# Mutating a minibinder against methylmalonyl-CoA epimerase

The target was methylmalonyl-CoA epimerase.

Target sequence: MITGLDHVAIAVKNLEETVRLYETVLGLKAERIEPFPPQKVKVAIFRLGETKIELISPMSPESTVARFLEKRGEGLHHIAIQVDNLEETLEILKAKGVKLVDEKPRLGVEGVKVAFIHPKSMSGVLVELCQKH

Starting binder sequence: GERTISRLARETVDYFERVLRASDVSEGEKRALMADMRESVAVAAEMAREALRRAGPGASPAERDRIEQDHLGPLQFLLRLFIIDL

Structure prediction before any mutation:
């Protein structure tokens, strides 16, 4: 059962300019802006209640986000949807013939379970399913 | 600890490899993506190990948990960045 939207991630060329755009146009304040050096990206997070908007920009041309921008331009990178029972949800999706990136959940940090729906099944959008405690 | 870091790093690489094996990308592209993933995971794991070393054996459990969250969470984030290319 889907219980909520965890976040929406948007790939952008210039993080600082886009942060100002979101702050000006939508009246939001970036809660956090920080680099993730191993991933060669910078992330800005806007909290909207229990949901977040994550802006992602590359820190180098070697970043996968830089490759995304070259292939697809700026825009939606992925969405993350919360579910109450990931194993059950995956079985339902399999029965509907949905293409999954991985058919079994992966445990993340703090025991969070995740799995991905292949973009081909979701009109080109990478969808992450995540289960909280 | 260092054992947890090594386990999560290995699991991240193994998971991505399974995802790539099921994908439609060429063998050359699979090889390149795996090299990139392994390098990114190795960097993240080493940064986590260094942070734990700097905290030392006297760090509280809460302090160690914060360090692990700050440095191991990005391993999970890496999967999102690489999977979109598939």
């Amino acid at each position: 059962m889907i219980t909520g939207l965890d976040h929406v991630a948007i790939a952008v060329k210039n993080l600082e300019e886009t942060v100002r755009l979101y702050e000006t146009v939508l009246g939001l304040k970036a809660e956090r802006i920080e680099p993730f050096p191993p991933q060669k990206v910078k992330v800005a997070i806007f909290r909207l209640g229990e949901t977040k908007i994550e802006l992602i920009s590359p820190m180098s041309p070697e970043s996968t986000v830089a490759r995304f921008l070259e292939k697809r331009g700026e825009g939606l990178h992925h969405i993350a949807i919360q579910v109450d029972n990931l194993e059950e949800t995956l079985e339902i999706l399999k029965a509907k013939g949905v293409k999954l990136v991985d058919e079994k959940p992966r445990l993340g940090v703090e025991g969070v379970k995740v799995a991905f729906i292949h973009p081909k099944s979701m009109s080109g959008v990478l969808v992450e399913l995540c289960q909280k405690h | 600890g260092e054992r947890t870091i090594s386990r999560l790093a290995r699991e991240t690489v193994d998971y991505f490899e399974r995802v790539l094996r099921a994908s439609d990308v060429s063998e050359g592209e699979k090889r390149a993506l795996m090299a990139d993933m392994r390098e990114s995971v190795a960097v993240a794991a080493e940064m986590a190990r260094e942070a734990l070393r700097r905290a030392g054996p006297g760090a509280s459990p809460a302090e160690r948990d914060r360090i692990e969250q700050d440095h191991l969470g990005p391993l999970q984030f890496l999967l999102r960045l690489f999977i979109i290319d598939l």

All structures and binding outcomes here came from computation, and none was measured.

1. D36S replaced Asp36 in the binder's second helix, which had formed a salt bridge with target Arg67. After the mutation, the binder was predicted to hold the target more tightly than the starting design did, and this became the baseline. Ser36 only grazed target Gln39, but binder Ser40 gained a hydrogen bond to that residue and binder Leu78 met target Phe36 and Pro38. Binder Gln69 and Phe77 lost contact with target Glu110 and Gln39, respectively. The smaller, neutral side chain may have let the helix settle against the target's Pro38–Gln39 loop.

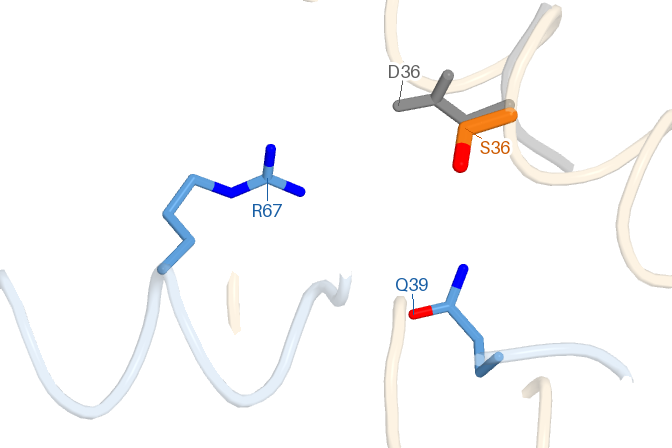
D36S near target Gln39 and Arg67, with the old side chain in gray, the new one in orange and target residues in blue. Each close-up shows one of several predicted models, with close polar atoms joined by dashes; the text follows the consensus of the predictions, so the two can differ.

2. L79F+I84M changed the binder's third helix. Leu79 had rested on target Phe116, while Ile84 touched target Phe68, Arg72, His77 and Leu126. According to the prediction, the pair made the binder worse at holding the target, so the baseline stayed. The model could not place this design reliably. Both residues remained hydrophobic, so shape may have mattered, though either mutation could have been responsible.

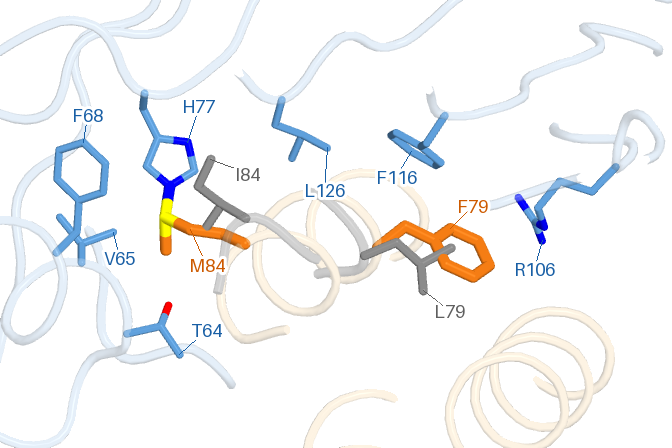
L79F+I84M amid target residues including Phe68, His77, Phe116 and Leu126.

3. L81H+D85E altered binder Leu81, which lay against target Phe36 and Gln39, and binder Asp85, which paired with target Arg67. The predicted affinity trailed the baseline's by a wide margin, and the pair was dropped. No dependable binding geometry emerged. Histidine may have been too polar for the leucine's site, or the longer glutamate may have fitted poorly despite keeping the charge.

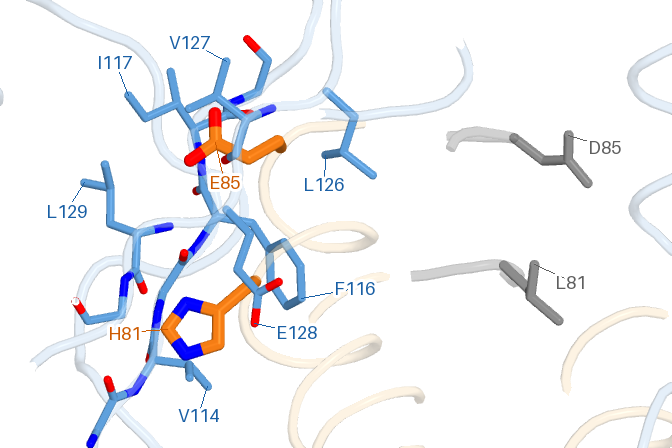
L81H+D85E laid onto the baseline's pose, with target residues including Phe116, Leu126 and Glu128.

4. P74A+D85L replaced two third-helix residues: Pro74, which touched target Phe36, and Asp85, the partner of target Arg67. With these mutations, the modelled binder held on far more tightly, and it became the new baseline. Ala74 kept the Phe36 contact, Leu85 nestled against target Thr64, Arg67 and Phe68, and binder Leu72 reached target Gly108. Covering that patch with leucine may have been worth more than a salt bridge, and removing proline may have steadied the helix. Their shares of the gain could not be separated.

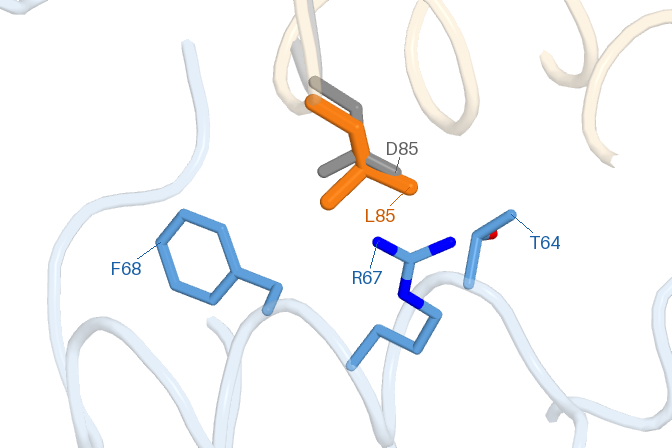
D85L beside target Thr64, Arg67 and Phe68.

5. S40I replaced Ser40 in the binder's second helix, which sat against target Pro38 and hydrogen-bonded to its backbone and to target Gln39. The prediction showed a binder much worse at holding the target, and serine was retained. The complex could not be modelled with confidence. Isoleucine is bulkier and has no hydroxyl, so it probably crowded the loop while giving up the hydrogen bonds.

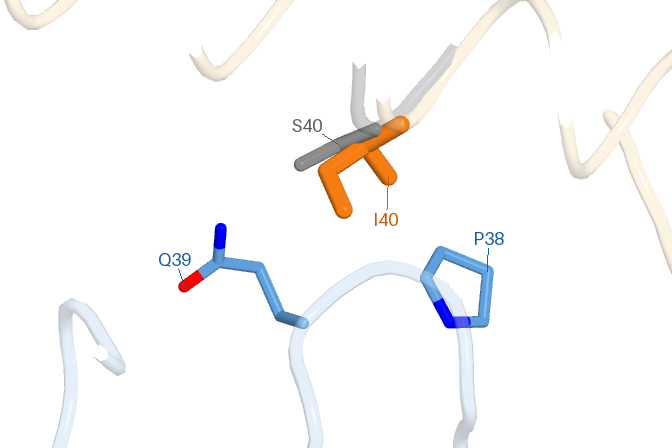
S40I laid onto the baseline's pose, next to target Pro38 and Gln39.

6. E68T changed Glu68 in the binder's third helix, which only brushed target Val109. The computed affinity roughly equalled that of the baseline, which stayed in place. Thr68 made the same glancing contact, and a salt bridge between binder Glu29 and target Arg67 disappeared. Position 68 seemed too peripheral for this change of size and charge to matter.

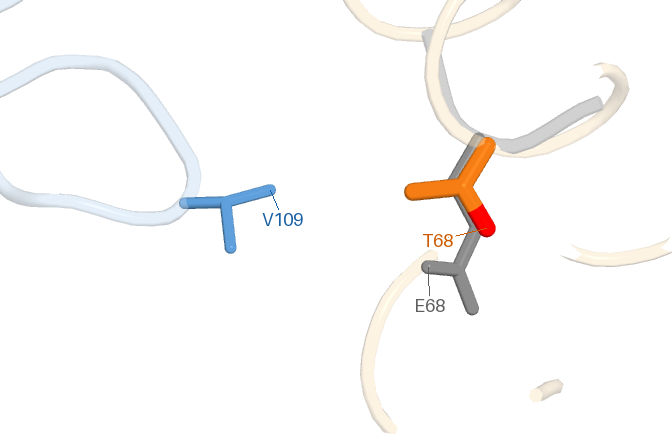
E68T near target Val109.

7. L81M+L85D replaced binder Leu81, next to target Phe36 and Gln39, and binder Leu85, which covered target Thr64, Arg67 and Phe68. The resulting binder was expected to hold on more loosely than the baseline and was set aside. Met81 left Phe36 but touched target Gln39, Ile56 and His77, and its backbone hydrogen-bonded to Thr64. Asp85 hardly reached Thr64 and Arg67, and binder Ser40 no longer rested on target Pro38. Lost hydrophobic cover at position 85 would fit design 4, although the methionine may also have contributed.

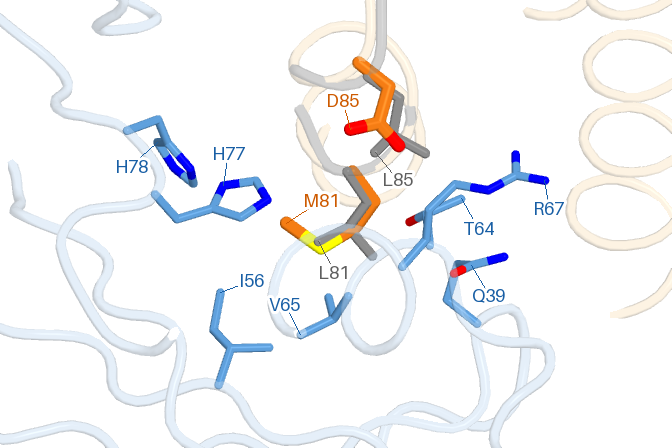
L81M+L85D among target residues including Gln39, Ile56, Thr64, Arg67 and His77.

8. S40V+I84V changed binder Ser40, the hydrogen-bonding partner of the target's Pro38–Gln39 loop, and binder Ile84, which lay against target Phe68, His77 and Leu126. According to the prediction, the binder became far worse at holding the target, so neither mutation was kept. Its placement was uncertain. Like isoleucine in design 5, valine put a branched, nonpolar group at position 40. That alone might have explained the loss, leaving the effect of Val84 unknown.

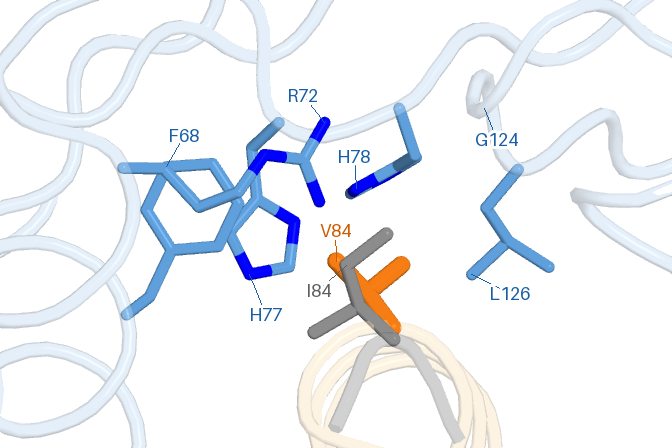
I84V laid onto the baseline's pose, with target residues including Phe68, His77 and Leu126.

9. R18A+L85V removed Arg18 in the binder's first helix, which formed a salt bridge with target Asp102, and shortened Leu85, which touched target Thr64, Arg67 and Phe68. The predicted affinity fell below the baseline's, and the pair was discarded. Ala18 made no lasting contact, and Val85 kept Thr64 and Arg67 but missed Phe68. The backbone of binder Leu81 gained a hydrogen bond to Thr64, while binder Asp24 lost its salt bridge with target Lys120. Valine may have been too short, though the lost charge pairs could also have counted.

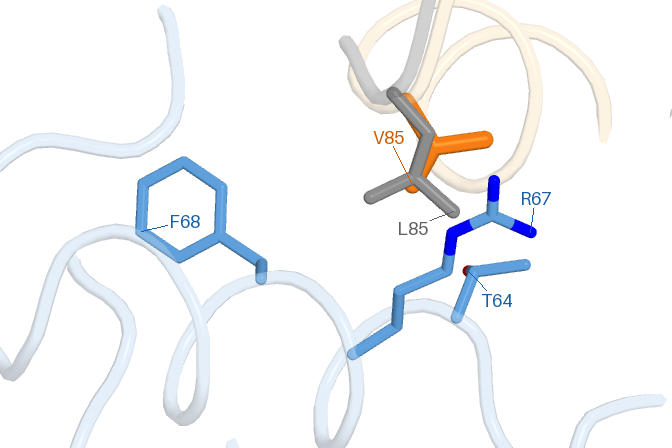
L85V beside target Thr64, Arg67 and Phe68.

10. A44R replaced Ala44 in the binder's second helix, which sat against target Pro38. After this mutation, the binder was predicted to hold on far more loosely than the baseline, and alanine stayed. The model found no trustworthy arrangement for the complex. A long, charged arginine probably could not fit where a methyl group had met the proline ring.

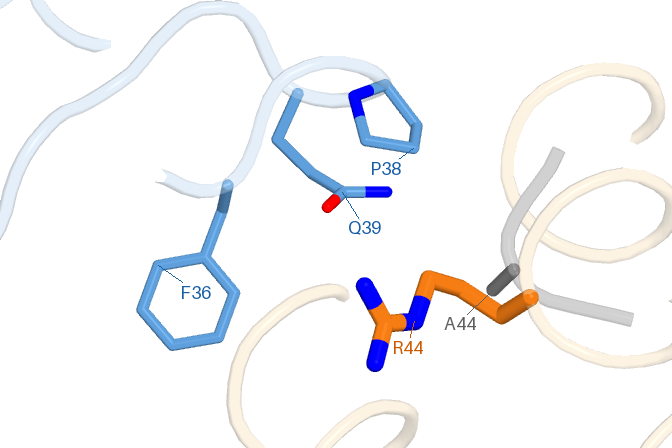
A44R near target Phe36, Pro38 and Gln39.

11. M47Y+L79S changed Met47 in the binder's second helix, which lay across target Pro37 and Pro38, and Leu79 in the third, which touched target Arg106 and Phe116. By the model's estimate, the binder became much worse at holding the target, and the baseline stood. The new contacts could not be established. A rigid tyrosine may have fitted the prolines less well than flexible methionine, or serine may have left a gap at position 79.

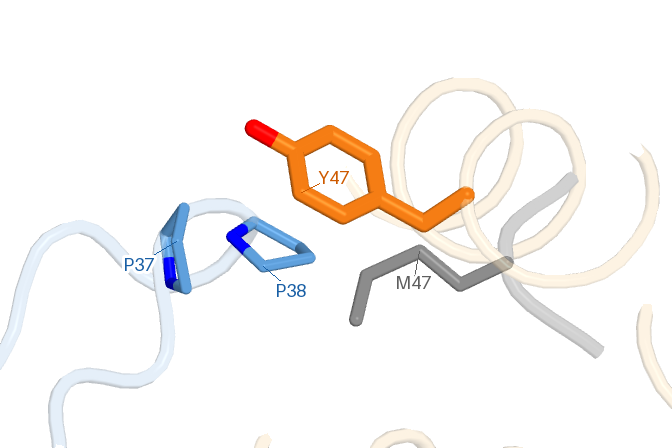
M47Y beside target Pro37 and Pro38.

12. E68L+L79N replaced binder Glu68, at the fringe of target Val109, and binder Leu79, against target Arg106 and Phe116. The expected affinity lay far below the baseline's, so the design was dropped. It had no well-defined bound position. Since position 68 had tolerated threonine, suspicion fell more on the polar Asn79, but neither mutation was tested alone.

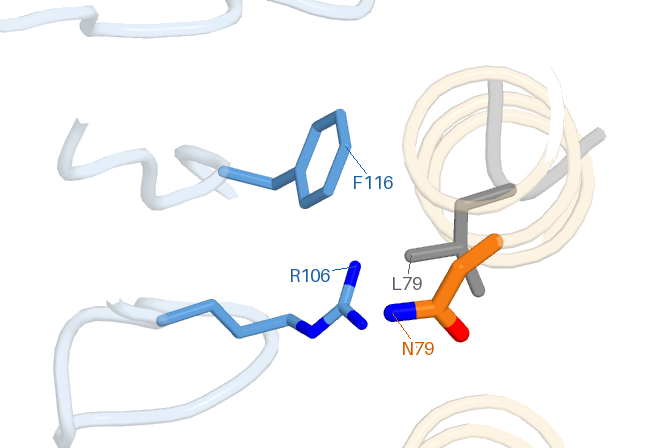
L79N laid onto the baseline's pose, next to target Arg106 and Phe116.

13. V43W+F82Q changed Val43 in the binder's second helix, which touched target Pro38, and Phe82 in the third, which leaned on target Gln39 and Thr64. With both in place, the predicted hold was far looser than the baseline's, and neither was carried forward. How this design would sit remained unclear. Tryptophan may have crowded the proline loop, and glutamine gave up a broad aromatic face; either could have been costly.

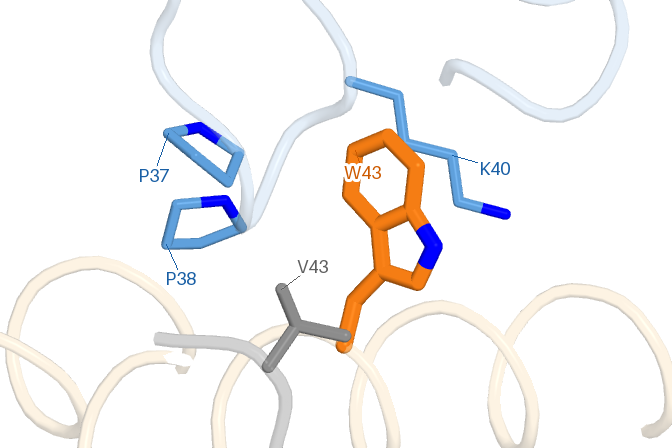
V43W near target Pro37, Pro38 and Lys40.

14. R18N+I84T replaced binder Arg18, paired with target Asp102, and binder Ile84, against target Phe68, His77 and Leu126. According to the prediction, the binder was about as good at holding the target as the baseline, which was retained. Asn18 had no stable partner. Thr84 kept those isoleucine contacts and added a hydrogen bond to His77, while binder Leu72 reached target Val112. Threonine's branched shape and hydroxyl seemed to suit this partly polar site. The Arg18 salt bridge looked dispensable, unless the gains had masked its loss.

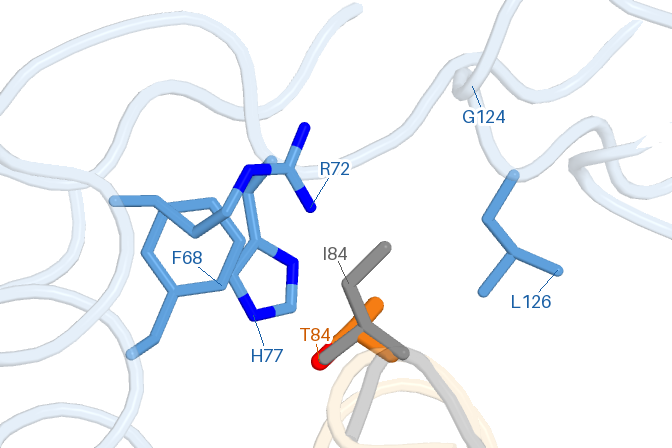
I84T among target residues including Phe68, His77 and Leu126.

15. D24A changed Asp24, in a binder loop, which formed a salt bridge with target Lys120. The predicted affinity about matched the baseline's, and the mutation was not adopted. Ala24 made no consistent contact with the target. The salt bridge apparently added little, as is common for charge pairs exposed to water.

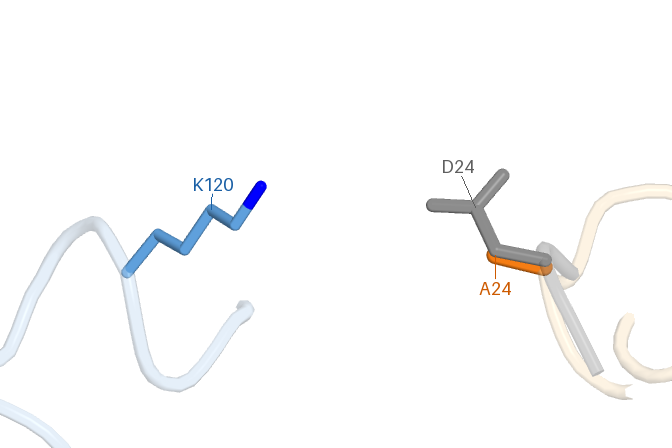
D24A near target Lys120.

16. A74S+I83L altered the binder's third helix, where Ala74 touched target Phe36 and Ile83 met target Val101, Phe116 and Leu126. After these mutations, the binder was predicted to hold on more tightly than the baseline, and both were kept. Each new residue had the same partners as before. The backbone of binder Leu81 gained a hydrogen bond to target Thr64, while binder Arg18 and Leu79 lost contact with target Asp102 and Phe116, respectively. Leucine may have fitted its hydrophobic site better, but the contacts did not clearly explain the gain or assign it to either mutation.

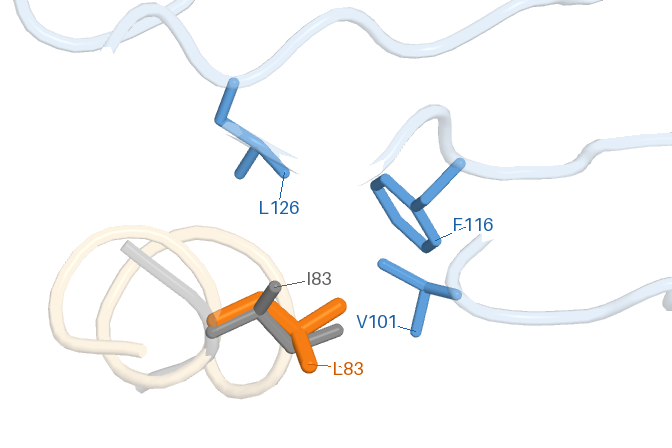
I83L against target Val101, Phe116 and Leu126.

Design 16 was the best overall. It differed from the start by D36S+P74S+I83L+D85L, had a confidently modelled interface and was predicted to bind far more tightly.

Final binder sequence: GERTISRLARETVDYFERVLRASDVSEGEKRALMASMRESVAVAAEMAREALRRAGPGASPAERDRIEQDHLGSLQFLLRLFLILL

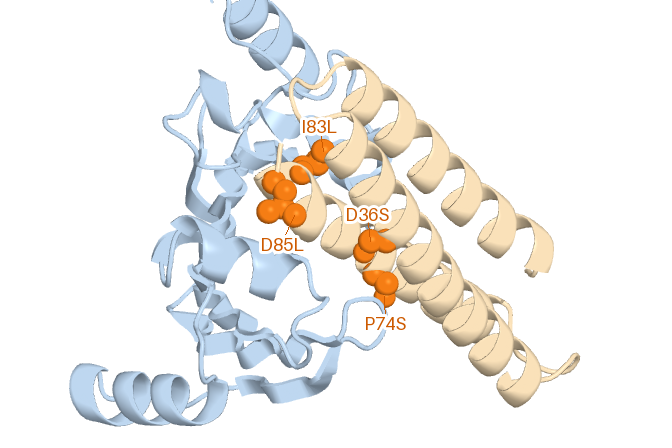
The whole final complex, with the target in pale blue, the binder in pale orange and side chains that differ from the start as orange spheres.

The predictions favored a largely hydrophobic face on the binder's third helix, with Leu83 against target Val101, Phe116 and Leu126, and Leu85 across target Thr64, Arg67 and Phe68. Designs with a shorter or acidic residue at 85 fared less well. Position 84 accommodated isoleucine or threonine, and the leading designs had alanine or serine at 74. Every design that replaced binder Leu79, Leu81 or Phe82 lost predicted affinity, always alongside another mutation, so keeping them was the cautious choice. Binder Phe77 and Leu78 against target Phe36, Arg80 paired with target Glu128, and first-helix Tyr15 and Val19 also formed part of the interface but were never varied.

Facing the target's Pro37–Gln39 loop, the predictions favored small side chains on the second helix: serines at 36 and 40 for hydrogen bonding and alanine at 44, flanked by the nonpolar Val43 and Met47. The changes to avoid were a branched hydrophobic residue at 40 and a long, charged one at 44, and possibly large aromatics at 43 and 47. Close fit at these sites appeared to matter more than the salt bridges from binder positions 18 and 24.